# Varying an antibody Fv against FlgC

A methionine juts from a helix of FlgC, a flagellar basal-body rod protein from Rhodospirillales, into a site that mixes greasy side chains with charged ones. Here a series of antibody Fv variants is ranked against that site, each compared with the running best. All structures and binding effects are computed, and none is measured.

Target: MDFASTLGVSASGMDAQSQRLRVIAENLANQDTTGSTPGADPYRRKTITFSEALNDETGASEVGVERIGRDERYFETRFDPSHPAANAQGYVKIANVDSMVEMTDMREAERSYTANLNTMQTTRTMLSRTLDLLK

Starting Fv: VH: EVQLVESGGGLVQPGGSLRLSCAASGFDFSKFDMNWVRQAPGKGLEWVSWISNDGSSTYYADSVKGRFTISRDNAKNSLSLQMNSLRDEDTAVYYCARAKGSGTYGLINVWGQGTTVTVSS VL: DIQMTQSPSSVSASVGDRVTITCRASQGIGFSLAWYQQKPGKAPKFLIYAHLPLLLGVPSRFSGSGSGTDFTLTISSLQPEDFATYYCLQIESSPYTFGGGTKVEIK

The predicted pose of the binder on its target:
């Protein structure tokens, strides 16, 4: 039945976007996280990669998390000589998290999550109406 | 350490003016939107105003529109609120508040300790 | 303007109790809701965006849920430091609006 594959695909999409939201939340939670000793590295941004996986029972391609990695861009610095992580020149490495980028990505993930939820709810409504017609 | 320190509160008569200031430190001030939020004695929180990171855009609550002006000086790491034509209902603690990112408006993650404004005859 | 209806306005509870606070938006706001904690005489403190803790150090006993119009903040086992007033805030559209607050008091 087409309902089962649609529910499976929608559920996989919601799970994928839920994991994306958790990665973004961790990045935003750590955007001000510095090293604790002079010159130490701060928090490094996490990344998430998705892949398609075939559901053998329905024949549908579903989305899943392939990898959670780290963003390898170098760290910017801020002059702050009184900070515990300041190097000898008074510079502190700051996390390679851009809050504007993270918040934009968060809103996109929220929209995608909602789209999958709406598809799932529509599918359940169609199933309910089909059952009513059989009465 | 990320820090916001408000100043400039005090007692003022109705119709008077007051200028609040907020000194920011511990972060790149020029990359963050800023807000003012207030709280009347014994009451809840009320968002007052927002300014974009570069100062190019501002928003105001209807209750203060036309009377209050938000501004920032990124060279001095300071946020300001000019309050004119003050009313009794403007009596509140005023908080300087940093948004988490551009376009995140009320997603405030850093608050100052507040400065008290009292408007009484 | 989006109105935020927060309930209850107060709750008396004992240490260890489960406390549930709700906010309802007058129109759909997706996930664009933040929760704040405020202790007397102190500035508010950010807790959770919808169901996501966006700050380090938020205790795991705090959890958020909901989307669209109905949102819930739950404290699974109330601790002495959790007696405070809690506010929701919608950030979907200006003007941004707080709920009326929920005061959590010791019984």
């Amino acid at each position: 039945m087409d309902f089962a594959s649609t529910l499976g695909v929608s559920a996989s999409g919601m799970d994928a976007q839920s994991q994306r939201l958790r990665v973004i939340a961790e990045n935003l939670a750590n955007q001000d996280t510095t090293g604790s000793t002079p010159g130490a590295d701060p928090y490094r941004r996490k990344t998430i990669t998705f892949s398609e996986a075939l559901n053998d029972e329905t024949g549908a391609s579903e989305v899943g998390v392939e990898r959670i990695g780290r963003d390898e861009r170098y760290f910017e610095t801020r002059f702050d000589p009184s900070h515990p992580a300041a190097n000898a020149q008074g510079y502190v490495k700051i996390a390679n998290v851009d809050s504007m980028v993270e918040m934009t990505d968060m809103r996109e993930a929220e929209r995608s999550y909602t789209a999958n939820l709406n598809t799932m709810q529509t599918t359940r409504t169609m199933l309910s109406r089909t059952l009513d017609l059989l009465k | 350490e990320v820090q916001l320190v408000e100043s400039g509160g005090g007692l003022v008569q109705p119709g008077g003016s007051l200028r609040l200031s907020c000194a920011a430190s511990g972060f790149d001030f020029s990359k963050f939107d800023m807000n003012w939020v207030r709280q009347a004695p014994g009451k809840g929180l009320e968002w007052v105003s927002w300014i974009s990171n570069d100062g190019s855009s501002t928003y105001y609550a209807d209750s203060v529109k036309g009377r209050f002006t938000i501004s920032r000086d990124n060279a001095k790491n300071s946020l300001s609120l000019q309050m004119n034509s003050l009313r009794d209902e403007d009596t509140a603690v005023y908080y300087c508040a940093r948004a988490k990112g551009s376009g995140t408006y009320g997603l405030i993650n850093v608050w100052g300790q507040g400065t008290t404004v009292t408007v009484s005859s | 303007d989006i109105q935020m209806t927060q309930s209850p306005s107060s709750v008396s509870a004992s240490v260890g109790d489960r406390v549930t606070i709700t906010c309802r938006a007058s129109q759909g706001i997706g996930f664009s809701l933040a929760w704040y904690q405020q202790k007397p005489g102190k500035a508010p403190k950010f807790l959770i965006y919808a169901h996501l803790p966006l700050l380090l150090g938020v205790p795991s006993r705090f959890s958020g849920s909901g989307s669209g119009t109905d949102f819930t903040l739950t404290i699974s086992s109330l601790q002495p430091e959790d007696f405070a007033t809690y506010y929701c805030l919608q950030i979907e559209s200006s003007p941004y609006t707080f709920g009326g607050g929920t005061k959590v008091e010791i019984k």

Numbering runs sequentially along each chain rather than following an antibody scheme. The methionine is target M103, and heavy-chain T104 and L107 start out resting on it. The heavy chain also forms salt bridges to target D32 and E76, while the light chain covers the helical surface around target A25, M106 and Y113.

## Heavy-chain K100->L + S102->G

Both positions lie in CDR-H3. K100 leans on target L28 and hydrogen-bonds to its backbone and to Q31, while S102 grazes target M100. This variant is a stronger predicted binder than the start and becomes the running best.

L100 nestles against target L28 and M103, and G102 still only grazes M100. Heavy-chain V2 and F32 gain contacts with target D32 and Q31, respectively. Leucine plausibly suits this greasy patch better than lysine, though neither replacement is tested alone.

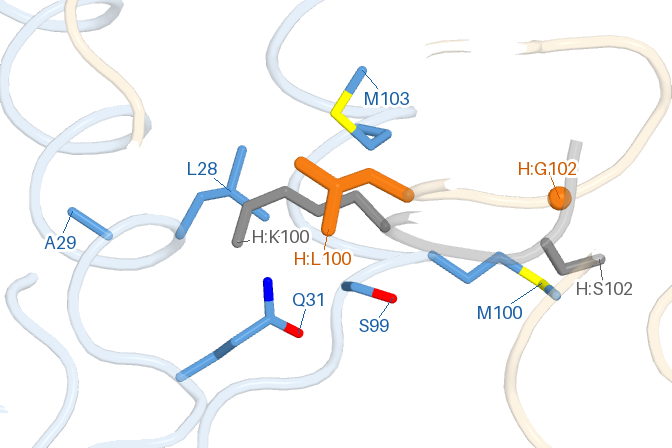
Heavy-chain K100->L + S102->G near target L28, M100 and M103, with old side chains gray, new ones orange and target residues blue. Throughout, dashed lines are the polar contacts of just the one model drawn; the discussion ignores those that don't recur across predictions.

## Heavy-chain F32->Y

F32, in CDR-H1, rests against target Q31. Incorporating tyrosine is predicted to leave affinity about the same, so phenylalanine stays. Y32 keeps the contact and adds a hydrogen bond to Q31, which may only repay the cost of shedding water.

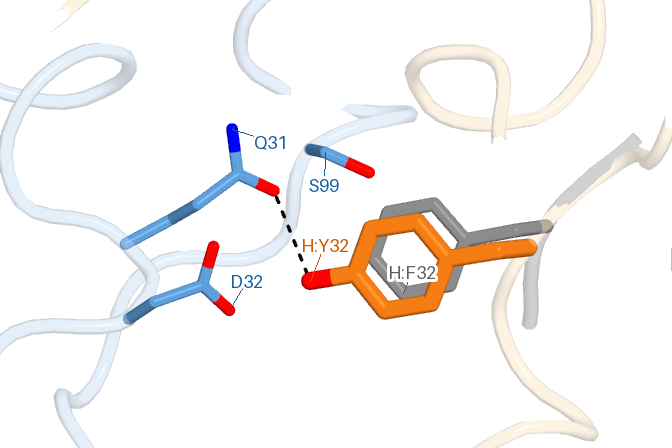
Heavy-chain F32->Y beside target Q31, D32 and S99.

## Heavy-chain R98->Y + light-chain F31->Y

R98, in CDR-H3, forms the salt bridge to target D32, and F31, in CDR-L1, lies against target E110 and Y113. The computed effect on binding is strongly unfavorable, and the pair is dropped. No reliable pose emerges. Losing the salt bridge is a likely cause, but the light-chain replacement could contribute.

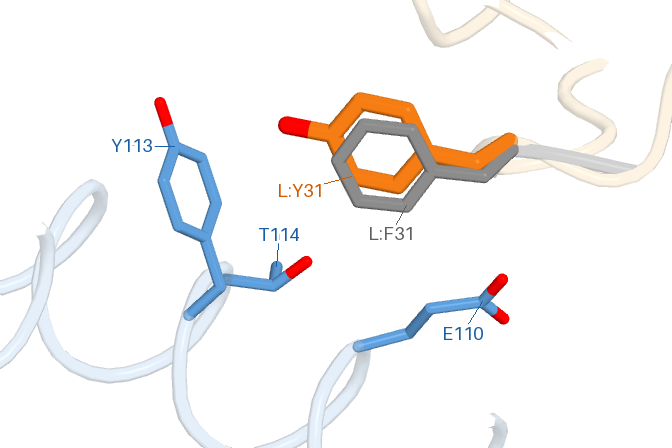
Light-chain F31->Y, overlaid on the earlier pose, near target E110, Y113 and T114.

## Heavy-chain R98->E + L107->V

Within CDR-H3, R98 pairs with target D32 and L107 touches target M103. If these replacements go ahead, the running best is expected to remain by far the better binder, so neither is kept. The variant cannot be placed with confidence. Glutamate may repel D32, and the shorter valine may fall short of M103.

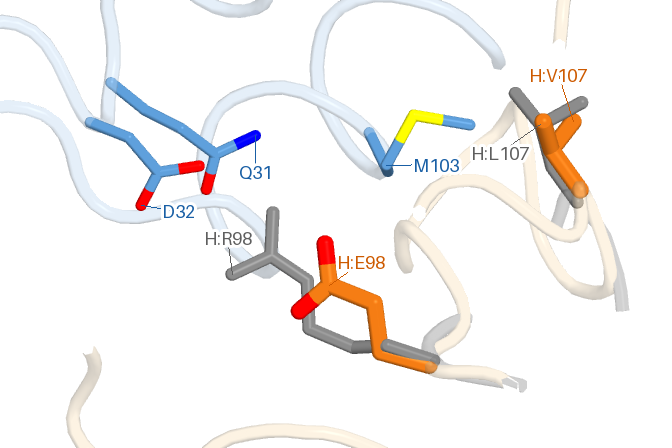
Heavy-chain R98->E + L107->V, overlaid on the earlier pose, near target Q31, D32 and M103.

## Light-chain L54->W

L54, in CDR-L2, contacts target A25, L28 and M106 and shares a backbone hydrogen bond with A29. Set against the running best, the variant is an equivalent predicted binder and is not retained.

W54 covers target A25, L28 and A29. Light-chain E92 gains a salt bridge to target R107, while light-chain L56 leaves target N30. The gains and losses may cancel.

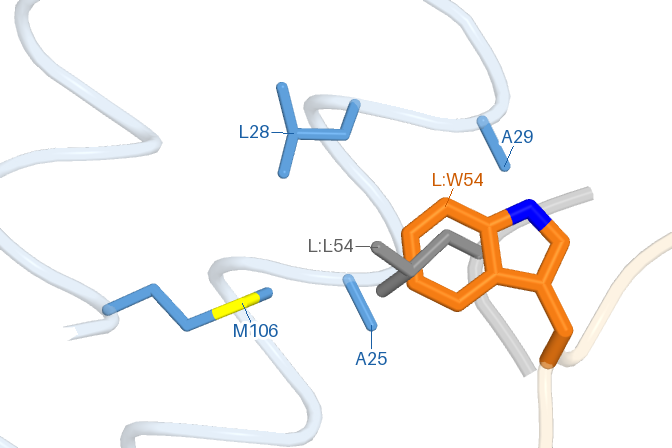
Light-chain L54->W near target A25, L28, A29 and M106, with the old binder overlaid on the new pose.

## Heavy-chain D28->N + light-chain L54->T

D28, in CDR-H1, has no consistent target contact, whereas L54 sits on target A25, L28 and M106. Incorporating both leaves modelled affinity essentially unchanged, and the running best stands.

N28 brushes target R78, and T54 makes no lasting contact. Heavy-chain E1 picks up target R78 and H83, while light-chain L56 again leaves target N30. Either the leucine contributes little or the new contacts compensate.

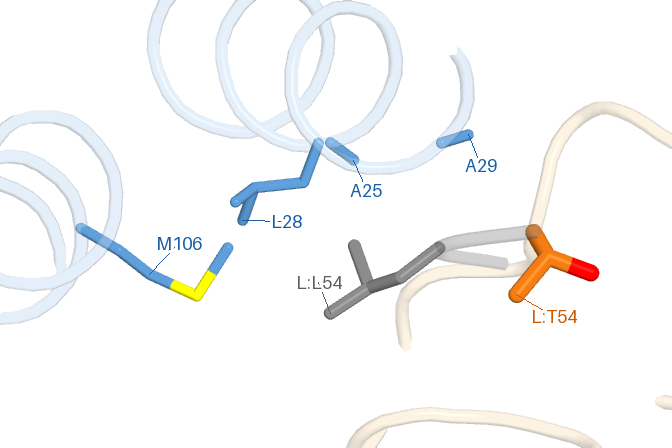
Light-chain L54->T near target A25, L28, A29 and M106.

## Heavy-chain F27->W + G101->I

F27, in CDR-H1, skims target D32 and R78, and G101, in CDR-H3, skims target S99, M100 and M103. The predicted effect on binding is severely unfavorable, so both are discarded. There is no dependable pose to inspect. Either larger side chain could crowd the interface or distort its loop.

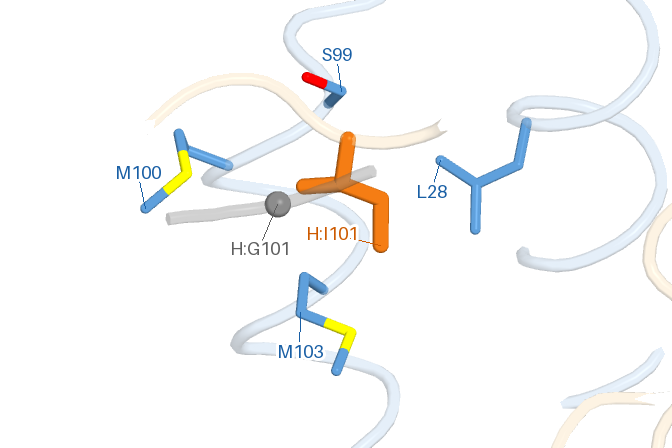
Heavy-chain G101->I near target L28, S99, M100 and M103.

## Heavy-chain G101->L

Here the glycine beside target S99, M100 and M103 changes alone. With leucine in place, the running best is predicted to be much the better binder, and glycine stays. Again no pose is convincing. Glycine probably allows a close approach to the helix, or a backbone turn that other residues resist.

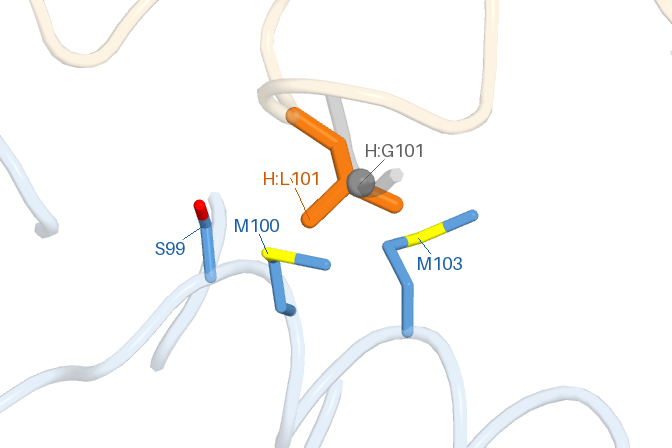
Heavy-chain G101->L beside target S99, M100 and M103.

## Heavy-chain G101->E + L107->G

G101 lies close to target S99, M100 and M103, and L107 presses on M103. Against the running best, this variant is a far weaker predicted binder and is set aside. Its placement is uncertain. A charge in a tight space and the loss of hydrophobic contact could both hurt.

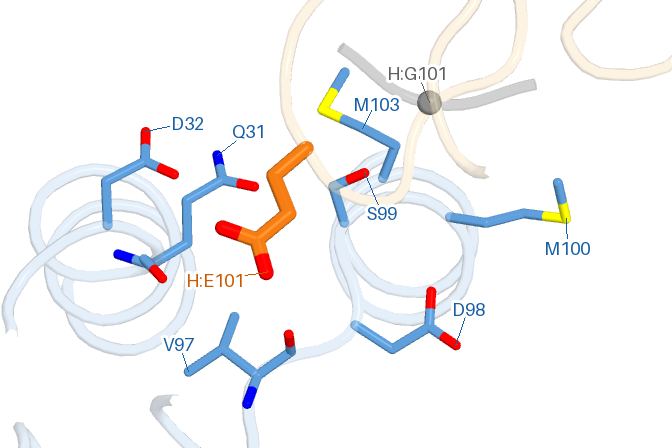
Heavy-chain G101->E, overlaid on the earlier pose, near target D98, S99, M100 and M103.

## Light-chain L56->S

L56, in CDR-L2, lies against target A29 and N30. Incorporating serine is not expected to alter affinity appreciably, so the running best is unchanged. S56 only brushes A29, suggesting that the leucine's contacts are worth little.

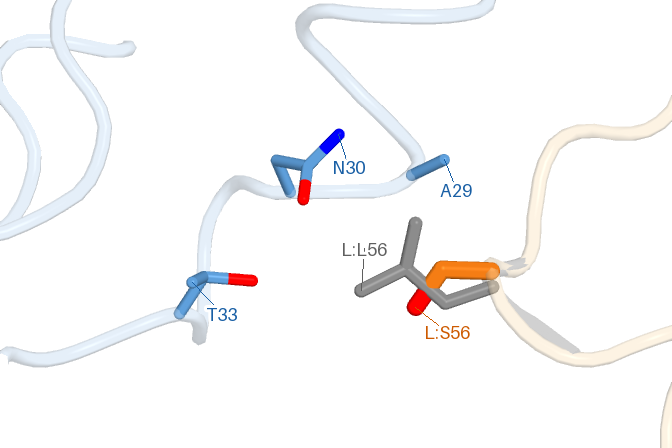
Light-chain L56->S near target A29, N30 and T33.

## Heavy-chain D28->T + light-chain L56->S

D28 lacks a stable partner, while L56 touches target A29 and N30. The computed effect on binding is favorable, and this variant becomes the running best.

T28 lightly meets target R78 and I94, S56 grazes A29, and heavy-chain L100 gains contact with target S99. Serine alone makes no clear difference, so the gain appears to need threonine, alone or in combination. These faint contacts do not readily explain it.

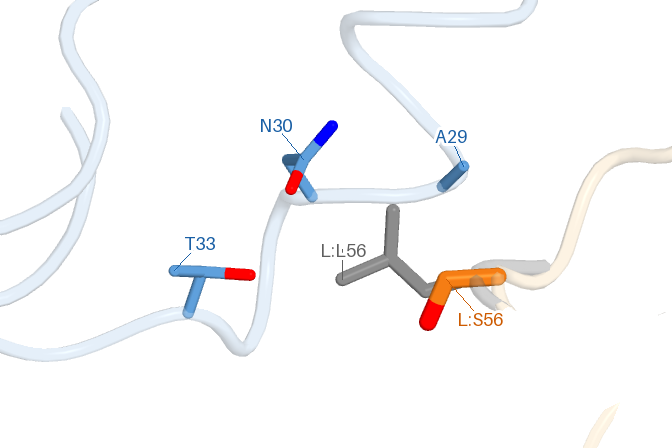
Light-chain L56->S, from the paired variant, beside target A29, N30 and T33.

## Heavy-chain T28->Y + G101->T

T28 grazes target R78 and I94, and G101 grazes target S99, M100 and M103. If both change, the running best remains the far better binder in the prediction, so neither is adopted.

Y28 rests on R78 and I94 and hydrogen-bonds to the target T77 backbone. T101 hydrogen-bonds to S99 and M100 and presses on M103. However, heavy-chain L100 loses both S99 and M103, so the added contacts may displace more valuable ones.

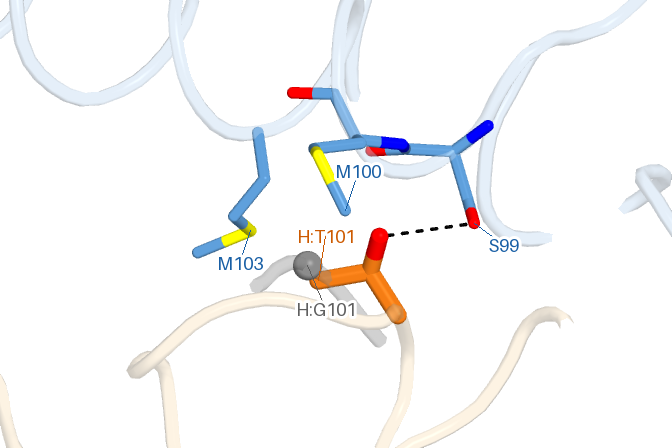
Heavy-chain G101->T beside target S99, M100 and M103.

## Heavy-chain F32->R + G102->N

F32 sits against target Q31, and G102 just reaches target M100. This variant is a much weaker modelled binder than the running best and is dropped.

R32 keeps Q31 and forms a salt bridge with target D32, while N102 engages target S99 and M100. Among other shifts, heavy-chain L100 loses S99, light-chain S32 loses its hydrogen bond to target R107, and light-chain Y49 stops packing against target E110. The local gains may unsettle the wider fit.

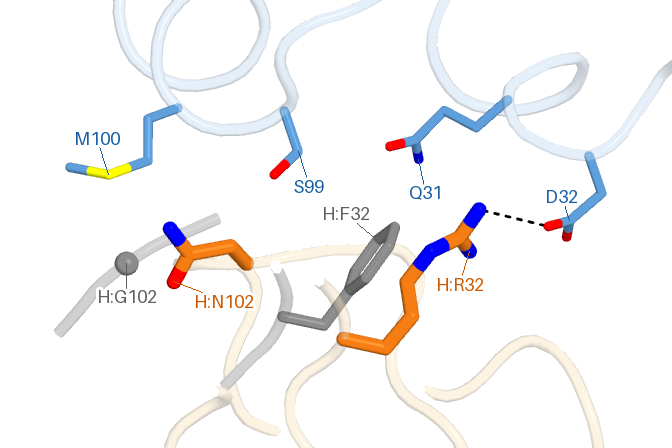
Heavy-chain F32->R + G102->N near target Q31, D32, S99 and M100.

## Light-chain L54->E

In the running best, L54 contacts target A25 and M106. Incorporating glutamate is predicted to boost affinity, and it is carried forward.

E54 only skims target R22, A25 and A29. With tryptophan and threonine both tolerated earlier, leucine's packing seems dispensable. Attraction to R22 could give glutamate its edge, although no salt bridge appears.

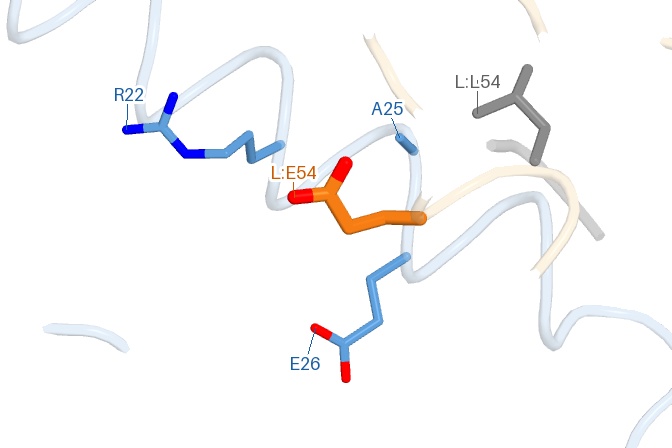
Light-chain L54->E near target R22, A25 and E26, with the old binder overlaid on the new pose.

## Heavy-chain D33->Y

D33, in CDR-H1, makes glancing contact with target M100. The predicted effect on binding is roughly null, and aspartate stays.

Y33 settles onto M100. Target R107 gains a salt bridge with light-chain E92 but loses hydrogen bonds to the backbones of heavy-chain Y105 and light-chain I91, perhaps an even trade.

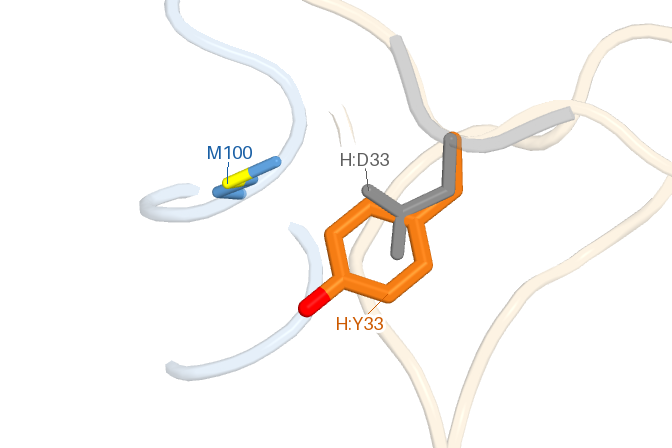
Heavy-chain D33->Y beside target M100.

## The overall best design

The best design carries heavy-chain D28->T + K100->L + S102->G and light-chain L54->E + L56->S. Its predicted binding is far better than the start's, and its interface is modelled with confidence.

Final Fv: VH: EVQLVESGGGLVQPGGSLRLSCAASGFTFSKFDMNWVRQAPGKGLEWVSWISNDGSSTYYADSVKGRFTISRDNAKNSLSLQMNSLRDEDTAVYYCARALGGGTYGLINVWGQGTTVTVSS VL: DIQMTQSPSSVSASVGDRVTITCRASQGIGFSLAWYQQKPGKAPKFLIYAHLPELSGVPSRFSGSGSGTDFTLTISSLQPEDFATYYCLQIESSPYTFGGGTKVEIK

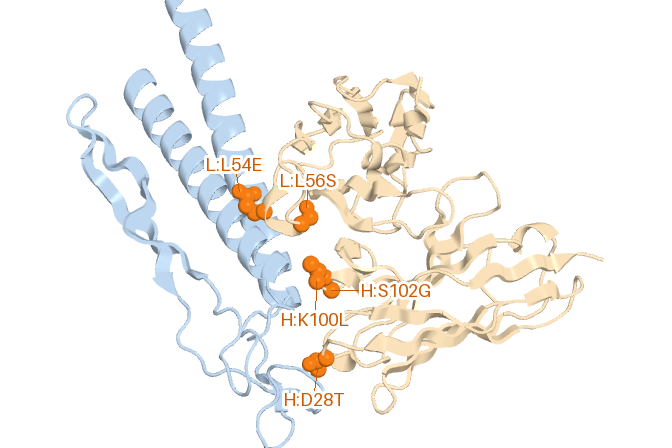
The final complex, with the target pale blue, the binder pale orange and side chains that differ from the start as orange spheres.

## What FlgC wants from a binder

The predictions favor a hydrophobic CDR-H3 center, with heavy-chain L100 and L107 on target M103 and L100 also reaching L28. Around it, heavy-chain R98 and K31 pair with target D32 and E76. Light-chain aromatics F31 and Y49 cover target M106, E110 and Y113, and light-chain L52 and L55 rest on target A25.

The edges can be polar: the predictions favor glutamate at light-chain 54, and threonine at heavy-chain 28 together with serine at light-chain 56.

Above all, they favor keeping glycine at heavy-chain 101, since every variant replacing it fares far worse. They also disfavor losing heavy-chain R98 or combining heavy-chain F32->R + G102->N, though that evidence comes only from paired replacements. Extra contacts alone do not reliably improve predicted binding, so they are best weighed against the contacts they displace.